Student: The target is an arthropod UBC core domain-containing protein: MEGQYNLRSPAVKRLMREAQELHEATEEYFAQPLEDNLFEWHFTVRGPPESEFDGGVYHGRVILPPDYPMKPPSIILLTPNGRFETNKKICLSISGHHPESWQPSWSLRTALLAIIGFMPTHGSGAIGSLDYSPQERKQLAKKSQSWTCPNCGPIARLLKERSQEPQDVAGDKEAREQAAQIMFKDASERSTVPGTGEKTKSRSRRNQQHYRHSATPVV

The starting design is a 90-residue minibinder: MSERFRDMDEDELNEAIFEELLKGVAEKNPGWSEAEQRAAARETLEVLRELLEDGGLDFQEFAAGATEEELRSPEGILRALVRYIRRLRQ

Co-folded model of the target and the binder:
Amino acid sequence: MEGQYNLRSPAVKRLMREAQELHEATEEYFAQPLEDNLFEWHFTVRGPPESEFDGGVYHGRVILPPDYPMKPPSIILLTPNGRFETNKKICLSISGHHPESWQPSWSLRTALLAIIGFMPTHGSGAIGSLDYSPQERKQLAKKSQSWTCPNCGPIARLLKERSQEPQDVAGDKEAREQAAQIMFKDASERSTVPGTGEKTKSRSRRNQQHYRHSATPVV
Amino acid sequence: MSERFRDMDEDELNEAIFEELLKGVAEKNPGWSEAEQRAAARETLEVLRELLEDGGLDFQEFAAGATEEELRSPEGILRALVRYIRRLRQ
């Protein structure tokens, strides 16, 4: 705690730079630190198009460890969404292929894009996943548009308004490629053969972020 | 409080901010020599300016939103920095 107010801290320097880079909302995401805590951010993301979350707007918290970016952020969803339990920490982690799988060069932009890509994946009964029907998730997506955070106010207006034109956000292409490498913890998939997990081999390349785990247990 | 910073040119502002930093360093470290206190305050000012420059942020706009009390501790400086960044996209 006390070390997080050290202006020379690599984490402080990094988070200040990311706050400056992310200060403008996009159509897909926005995040900023709390006024009194550079290590806790609130974020808002738009549900991926052509999914059960299409049209939805979802708000949550990012919790940064004191040694960020050497360790990944943790994510908590607040807005009811039918995919993740609310108020449960989701720790970003890397599959068992490489011990150095979180890369210090990855960013909060990367983490936000990973959450967006992870939402349409199947939960398969993993801890912290909700098995709401597609219809229920679509109803929640509609309701989410009027959701209000006690700290941030109505969340839909925190994002840039949608347009019919493709967004050309600097850095998004690289961040999406990085996000595809981020996994959310799933104890039920440990028996999957390394590098060929059934979730990673499914579907077209256009929507392949298929890690479906919240590793946060409900005890 | 922050009003006195608003009308200063850059050299005046650097000196005024340095003096507030020095007050904070001296209060926290009364056993240090004056030279040690001044060196730490100078380094803190350099770090603060680097943080702002890296983001393309305006030192004068930052200072105009900061209070003297905030400038006397790292916690206060960080609060003022975050508040400044949050104002950029109103």
């Amino acid at each position: 705690m006390e070390g997080q107010y050290n202006l020379r801290s690599p984490a402080v320097k990094r988070l200040m730079r990311e706050a400056q880079e992310l200060h403008e909302a996009t159509e897909e995401y926005f995040a900023q630190p709390l006024e009194d805590n550079l290590f806790e951010w609130h974020f808002t993301v738009r549900g991926p198009p052509e999914s059960e979350f299409d049209g939805g707007v979802y708000h949550g918290r990012v919790i940064l460890p004191p040694d960020y970016p050497m360790k990944p952020p943790s994510i908590i969803l607040l807005t009811p969404n039918g995919r993740f339990e609310t108020n449960k920490k989701i720790c970003l982690s890397i599959s068992g292929h490489h011990p150095e799988s979180w890369q210090p060069s990855w960013s909060l932009r990367t983490a936000l894009l990973a959450i967006i890509g992870f939402m349409p994946t199947h939960g398969s009964g993993a801890i912290g996943s909700l098995d709401y029907s597609p219809q229920e998730r679509k109803q929640l997506a509609k309701k989410s548009q009027s959701w209000t955070c006690p700290n941030c106010g109505p969340i839909a207006r925190l994002l840039k308004e949608r347009s019919q034109e493709p967004q050309d956000v600097a850095g998004d292409k690289e961040a999406r490629e990085q996000a595809a490498q981020i996994m959310f913890k799933d104890a039920s998939e440990r028996s999957t053969v390394p590098g060929t997990g059934e979730k990673t081999k499914s579907r077209s390349r256009r929507n392949q972020q298929h890690y479906r785990h919240s590793a946060t247990p409900v005890v | 409080m922050s009003e006195r910073f608003r009308d200063m040119d850059e050299d005046e502002l650097n000196e005024a901010i340095f003096e507030e930093l020095l007050k904070g360093v001296a209060e926290k470290n009364p056993g240090w020599s004056e030279a040690e206190q001044r060196a730490a305050a100078r380094e803190t000012l350099e770090v603060l300016r680097e943080l702002l420059e890296d983001g393309g942020l305006d030192f004068q706009e930052f200072a105009a939103g900061a209070t003297e009390e905030e400038l006397r501790s790292p916690e206060g400086i960080l609060r003022a920095l975050v508040r400044y960044i949050r104002r950029l996209r109103q």

Where do they meet?

Tutor: Binder helices 3 and 6 cover a hydrophobic patch formed by target Y5, L7, V12, M16, A19, P33 and L38. Around it lie charged target residues, including R8, K13, R17 and E35. All structures and binding effects here are computed rather than measured, and may be mistaken.

Student: Call the best design so far the template. Binder V82, in helix 6, sits against target P33, E35 and L38. How would binding shift with V82W?

Tutor: It would probably weaken greatly. The variant has no reliably predicted placement on the target. Valine seems to fill a confined space, where tryptophan's double ring may hold the helix away.

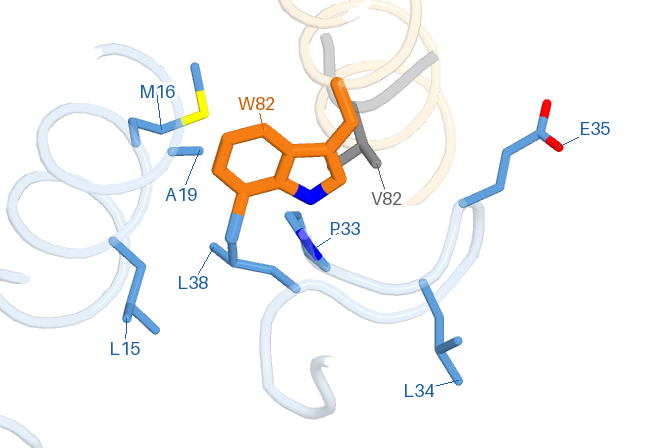
V82W near target P33, E35 and L38, with the old side chain gray, the new one orange and target residues blue. Only one of the repeated predictions is pictured each time, with dashes for its possible hydrogen bonds; the discussion ignores those that don't recur across predictions.

Student: In the same helix, P74 rests on target Y5. With P74F and V82K together, is binding tightened or loosened?

Tutor: Much loosened, by the look of the prediction, and no convincing complex emerges. Burying lysine's charge beside target P33 and L38 could be costly, but the bulky phenylalanine may share the blame.

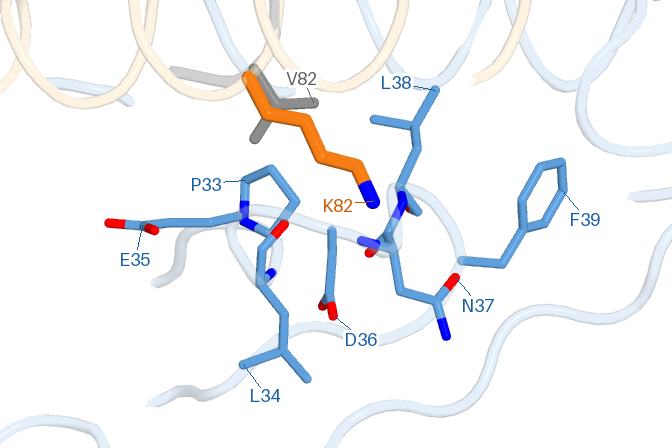
V82K near target P33, E35 and L38, with the variant laid onto the earlier design's pose.

Student: Binder E75 also leans on target Y5. True or false: E75D with V82L would outperform the template.

Tutor: False, they are predicted to roughly tie, so the template stays. D75 meets target G3 instead, and L82 keeps P33 and L38 but loses E35. Position 82 apparently tolerates a modestly larger aliphatic side chain.

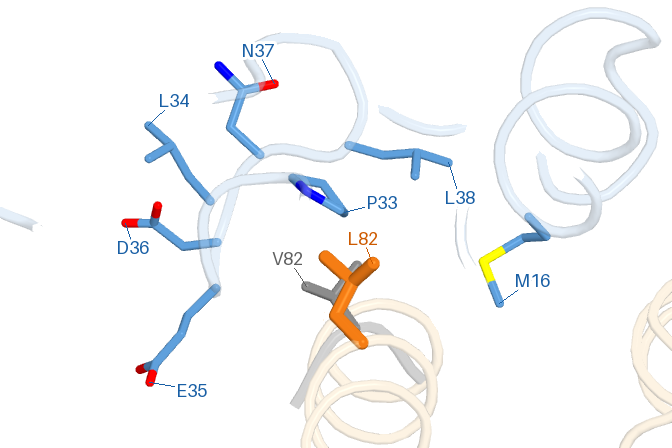
V82L beside target P33, E35 and L38.

Student: Binder R86 lies along target Q32 and E35 and hydrogen-bonds to the backbone of P33. What would R86S do to binding?

Tutor: It would likely weaken it, and the binder's placement becomes uncertain. Serine is presumably too short to reach that backbone or cover the neighboring side chains.

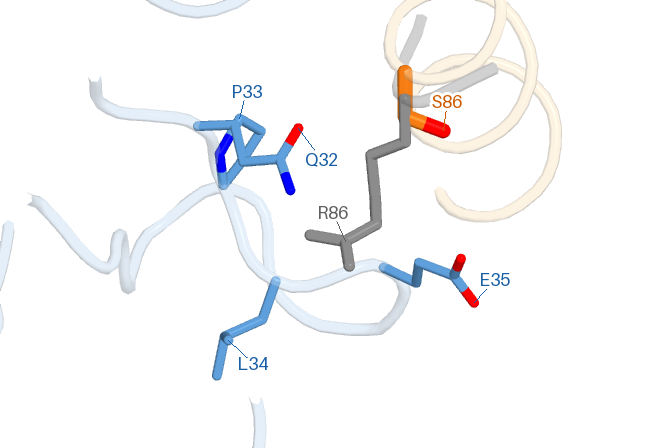
R86S with target Q32, P33, L34 and E35.

Student: Over in helix 3, D54 only grazes target K13. Does D54E tighten or loosen binding?

Tutor: It is predicted to tighten it, and this variant becomes the template. E54 lies against target K13, M16 and R17, forming a salt bridge with R17. The extra methylene probably brings the same negative charge within reach of this basic edge. Elsewhere, binder R89 gains a hydrogen bond to the backbone of target A31.

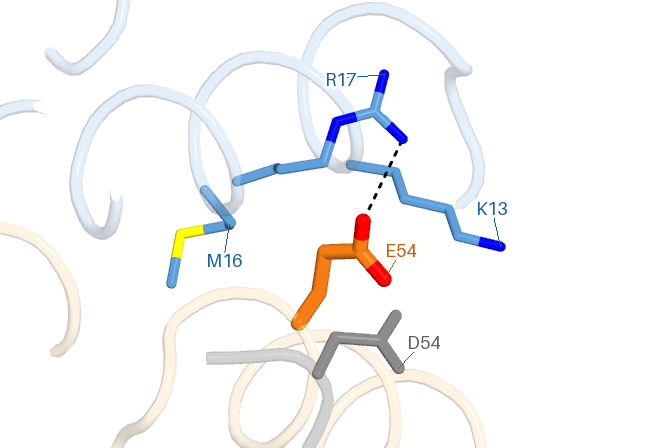
D54E facing target K13, M16 and R17.

Student: Binder L57, in a loop, now just brushes target M16. True or false: L57P would bind better than the template.

Tutor: False, a tie is expected, and the change is not kept. P57 has no lasting contact with the target, and binder L51 and E54 lose some packing. The leucine seems to contribute little.

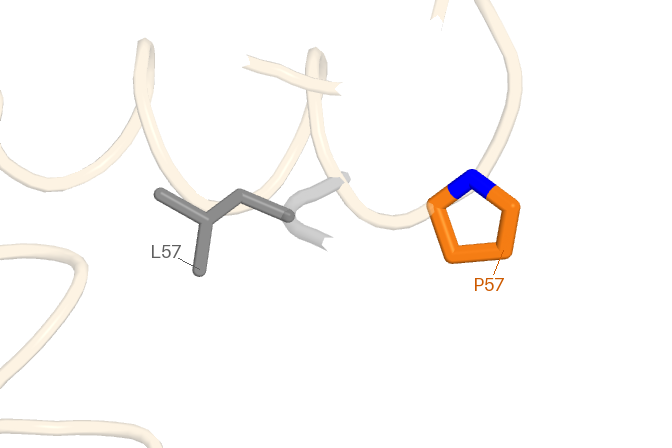
L57P, with the old binder laid onto the new pose and no target residue close enough to draw.

Student: Binder L81, in helix 6, presses on target M16. How would binding respond to L81A?

Tutor: It would probably weaken. A81 still touches M16, and contacts elsewhere are both gained and lost, so they offer no clear explanation. A lone methyl group plausibly covers the methionine less well.

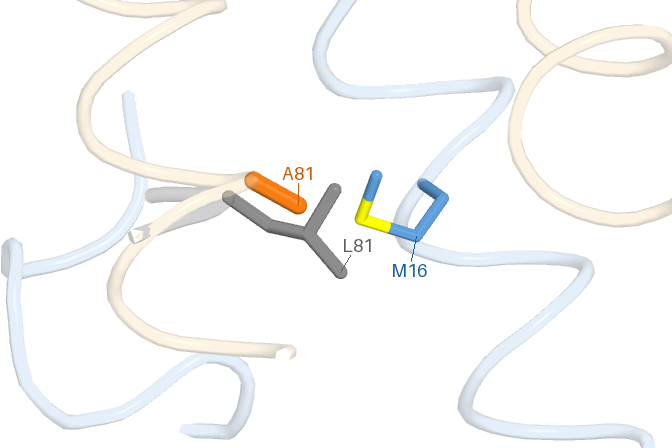
L81A opposite target M16.

Student: With L81M at that same contact, is binding tighter or looser?

Tutor: Tighter, according to the prediction, so L81M joins D54E in the template. M81 still meets target M16, while binder P74 and R89 lose contacts, so no new partner accounts for the gain. Perhaps a long, flexible side chain fits around M16 better than branched leucine does.

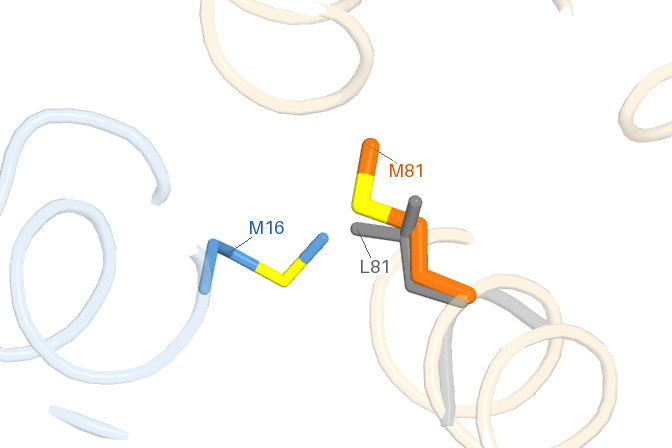
L81M opposite target M16.

Student: Binder G55, in helix 3, makes only glancing contact with target M16 and Q20. True or false: G55V would outperform the template.

Tutor: False, the two would likely tie, and the template stands. V55 nestles against target M16, R17 and Q20, and binder L78 and V82 also reach M16. However, binder L51 loses target L7, V12 and M16, so gains and losses may cancel.

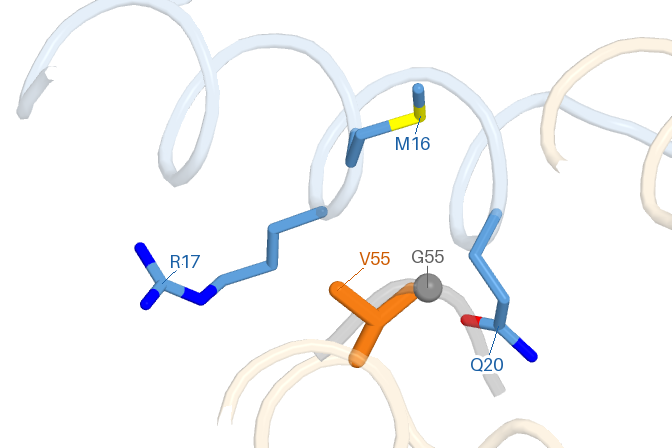
G55V among target M16, R17 and Q20.

Student: In the template, L51 touches target L7, V12, K13 and M16. How would binding shift if the binder took on L51K?

Tutor: It would likely weaken sharply, with no dependable bound arrangement. Lysine would put a charge into a largely hydrophobic patch, next to the like charge of target K13, which is probably the trouble.

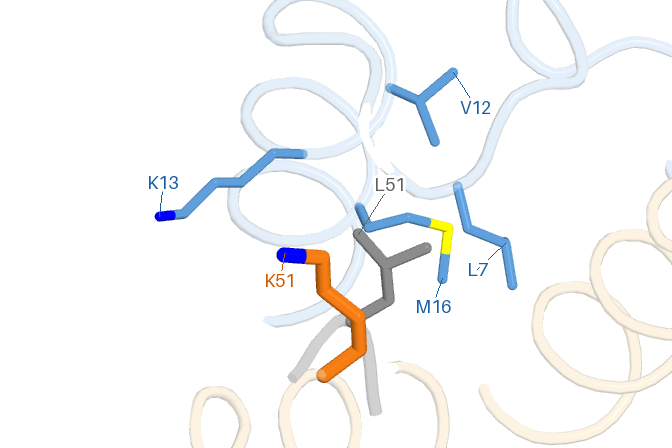
L51K with target L7, V12, K13 and M16.

Student: Binder Q90, the last residue, has no stable hold on the target. If Q90R accompanies G55V, is binding tightened or loosened?

Tutor: Seemingly neither, as modelled, so the template is unchanged. V55 brings the same exchange of contacts as before, and R90 finds no consistent partner. The chain's tip probably matters little.

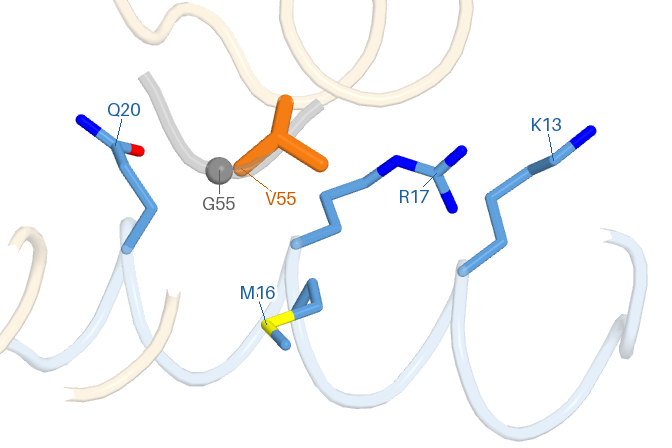
G55V near target K13, M16, R17 and Q20.

Student: Binder E54 now touches target K13 and forms a salt bridge with R17, while binder P74 skims Y5 and L7. True or false: E54Y with P74V would beat the template.

Tutor: False, it is predicted to fall far short. Y54 contacts target K13 and R17, with a backbone hydrogen bond to R17, and V74 meets L7. The salt bridge is gone, a plausible cause, although the two changes cannot be separated.

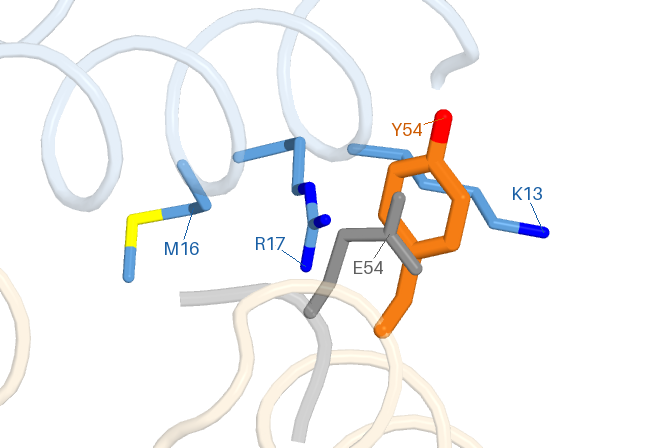
E54Y facing target K13, M16 and R17.

Student: Binder E75 still rests on target Y5, and G55 hardly reaches M16 and Q20. How would G55V with E75P shift binding?

Tutor: It would probably strengthen, and both changes enter the template. V55 again meets target M16, R17 and Q20, and P75 stays on Y5. Since G55V alone ties, proline appears to make the difference in this pairing. Its ring may suit the tyrosine, and proline is often comfortable near the start of a helix.

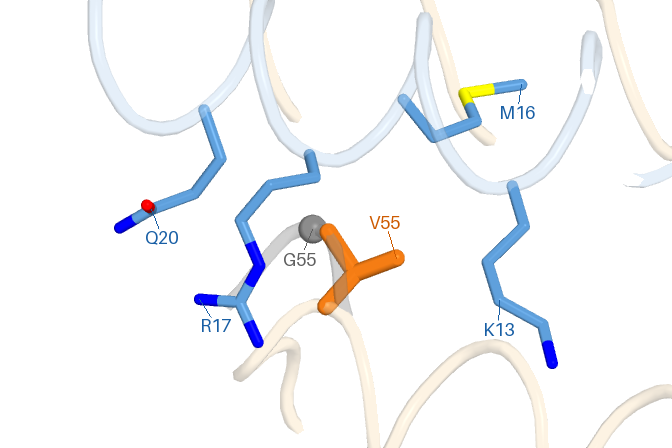
G55V beside target K13, M16, R17 and Q20.

Student: Binder V47, in helix 3, lies against target L7 and R8. With V47A plus P75E, restoring glutamate beside Y5, is binding tightened or loosened?

Tutor: Neither, by the look of the prediction, so the template keeps V47 and P75. Both new residues retain the old partners, and binder E50 gains a salt bridge to target R8. That might offset losing proline, or proline's advantage may depend on its surroundings.

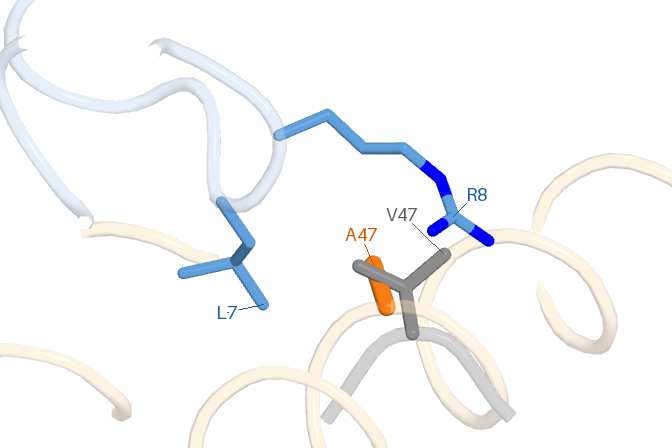
V47A next to target L7 and R8.

Student: Binder L51 now sits against target K13, and L88, in helix 6, against target H23. True or false: L51H with L88H would outperform the template.

Tutor: False, it is expected to underperform by a wide margin. H51 touches target V12 and K13 and hydrogen-bonds to the backbone of L7, while H88 only grazes Q20 and H23. Binder L78 and V82 lose target M16, and binder R83 loses its salt bridge to E35. Taken with L51K, this suggests that polar residues suit position 51 poorly, though L88H may contribute.

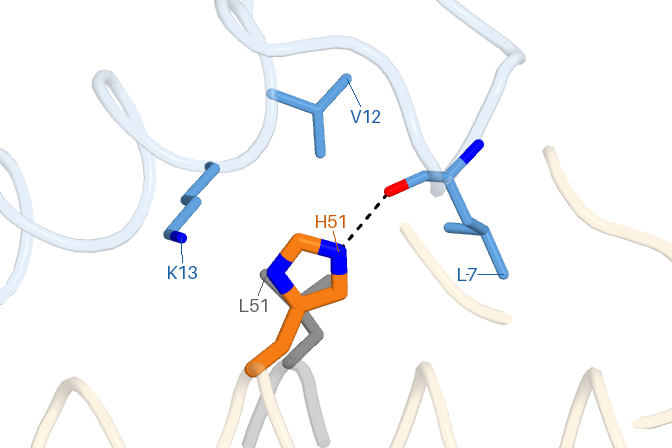
L51H with target L7, V12 and K13.

Student: In helix 6, I77 touches target L7, and L78 spans Y5, L7, V12 and M16. What happens to binding with I77N and L78F?

Tutor: It would likely weaken a great deal. N77 scarcely reaches target L7, and F78 trades M16 for N6. A polar asparagine may leave L7 poorly covered, and the rigid ring may fit less well than leucine. Either or both could be responsible.

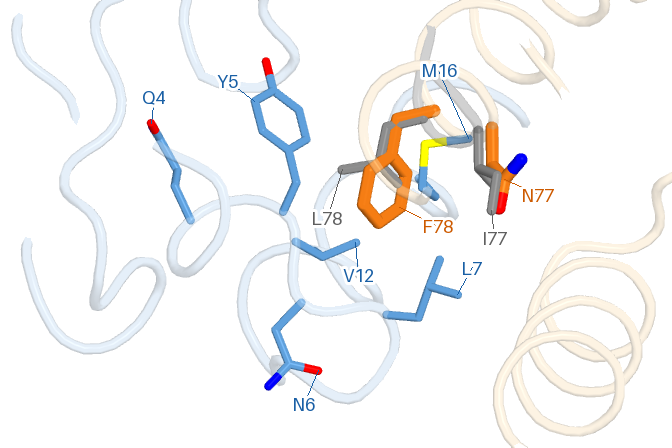
L78F and I77N near target Y5, N6, L7, V12 and M16.

Student: Which design ranks best overall?

Tutor: The one carrying D54E, G55V, E75P and L81M. It is predicted to bind far better than the start, with a confidently modelled interface: MSERFRDMDEDELNEAIFEELLKGVAEKNPGWSEAEQRAAARETLEVLRELLEEVGLDFQEFAAGATEEELRSPPGILRAMVRYIRRLRQ

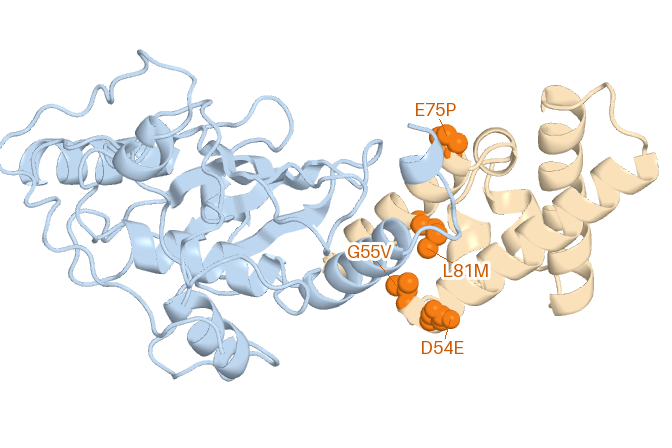
The whole final complex, with the target pale blue, the binder pale orange and side chains that differ from the start as orange spheres.

Student: So what does this target want from a binder?

Tutor: The predictions favor a closely fitted hydrophobic center. Binder I77 and L78 cover target L7, while L78, M81 and V82 gather around M16. Methionine ranks above leucine at 81, and alanine below it. Position 82 suits valine and seems to accept leucine, and 51 is best left as leucine. V55 against target M16, R17 and Q20 is favored when paired with P75 on Y5.

At the rim, they favor long, charged side chains: glutamate at binder 54 facing target K13 and R17, and arginine at 86 reaching the backbone of P33. The final model also pairs binder E43 with target R8 and binder R83 with E35, though no variant tests those positions.

They argue against tryptophan at 82, lysine at 51, and cutting back 81 or 86. Lysine at 82, histidine at 51, tyrosine at 54, asparagine at 77 and phenylalanine at 78 also look risky, but each appears only alongside another change.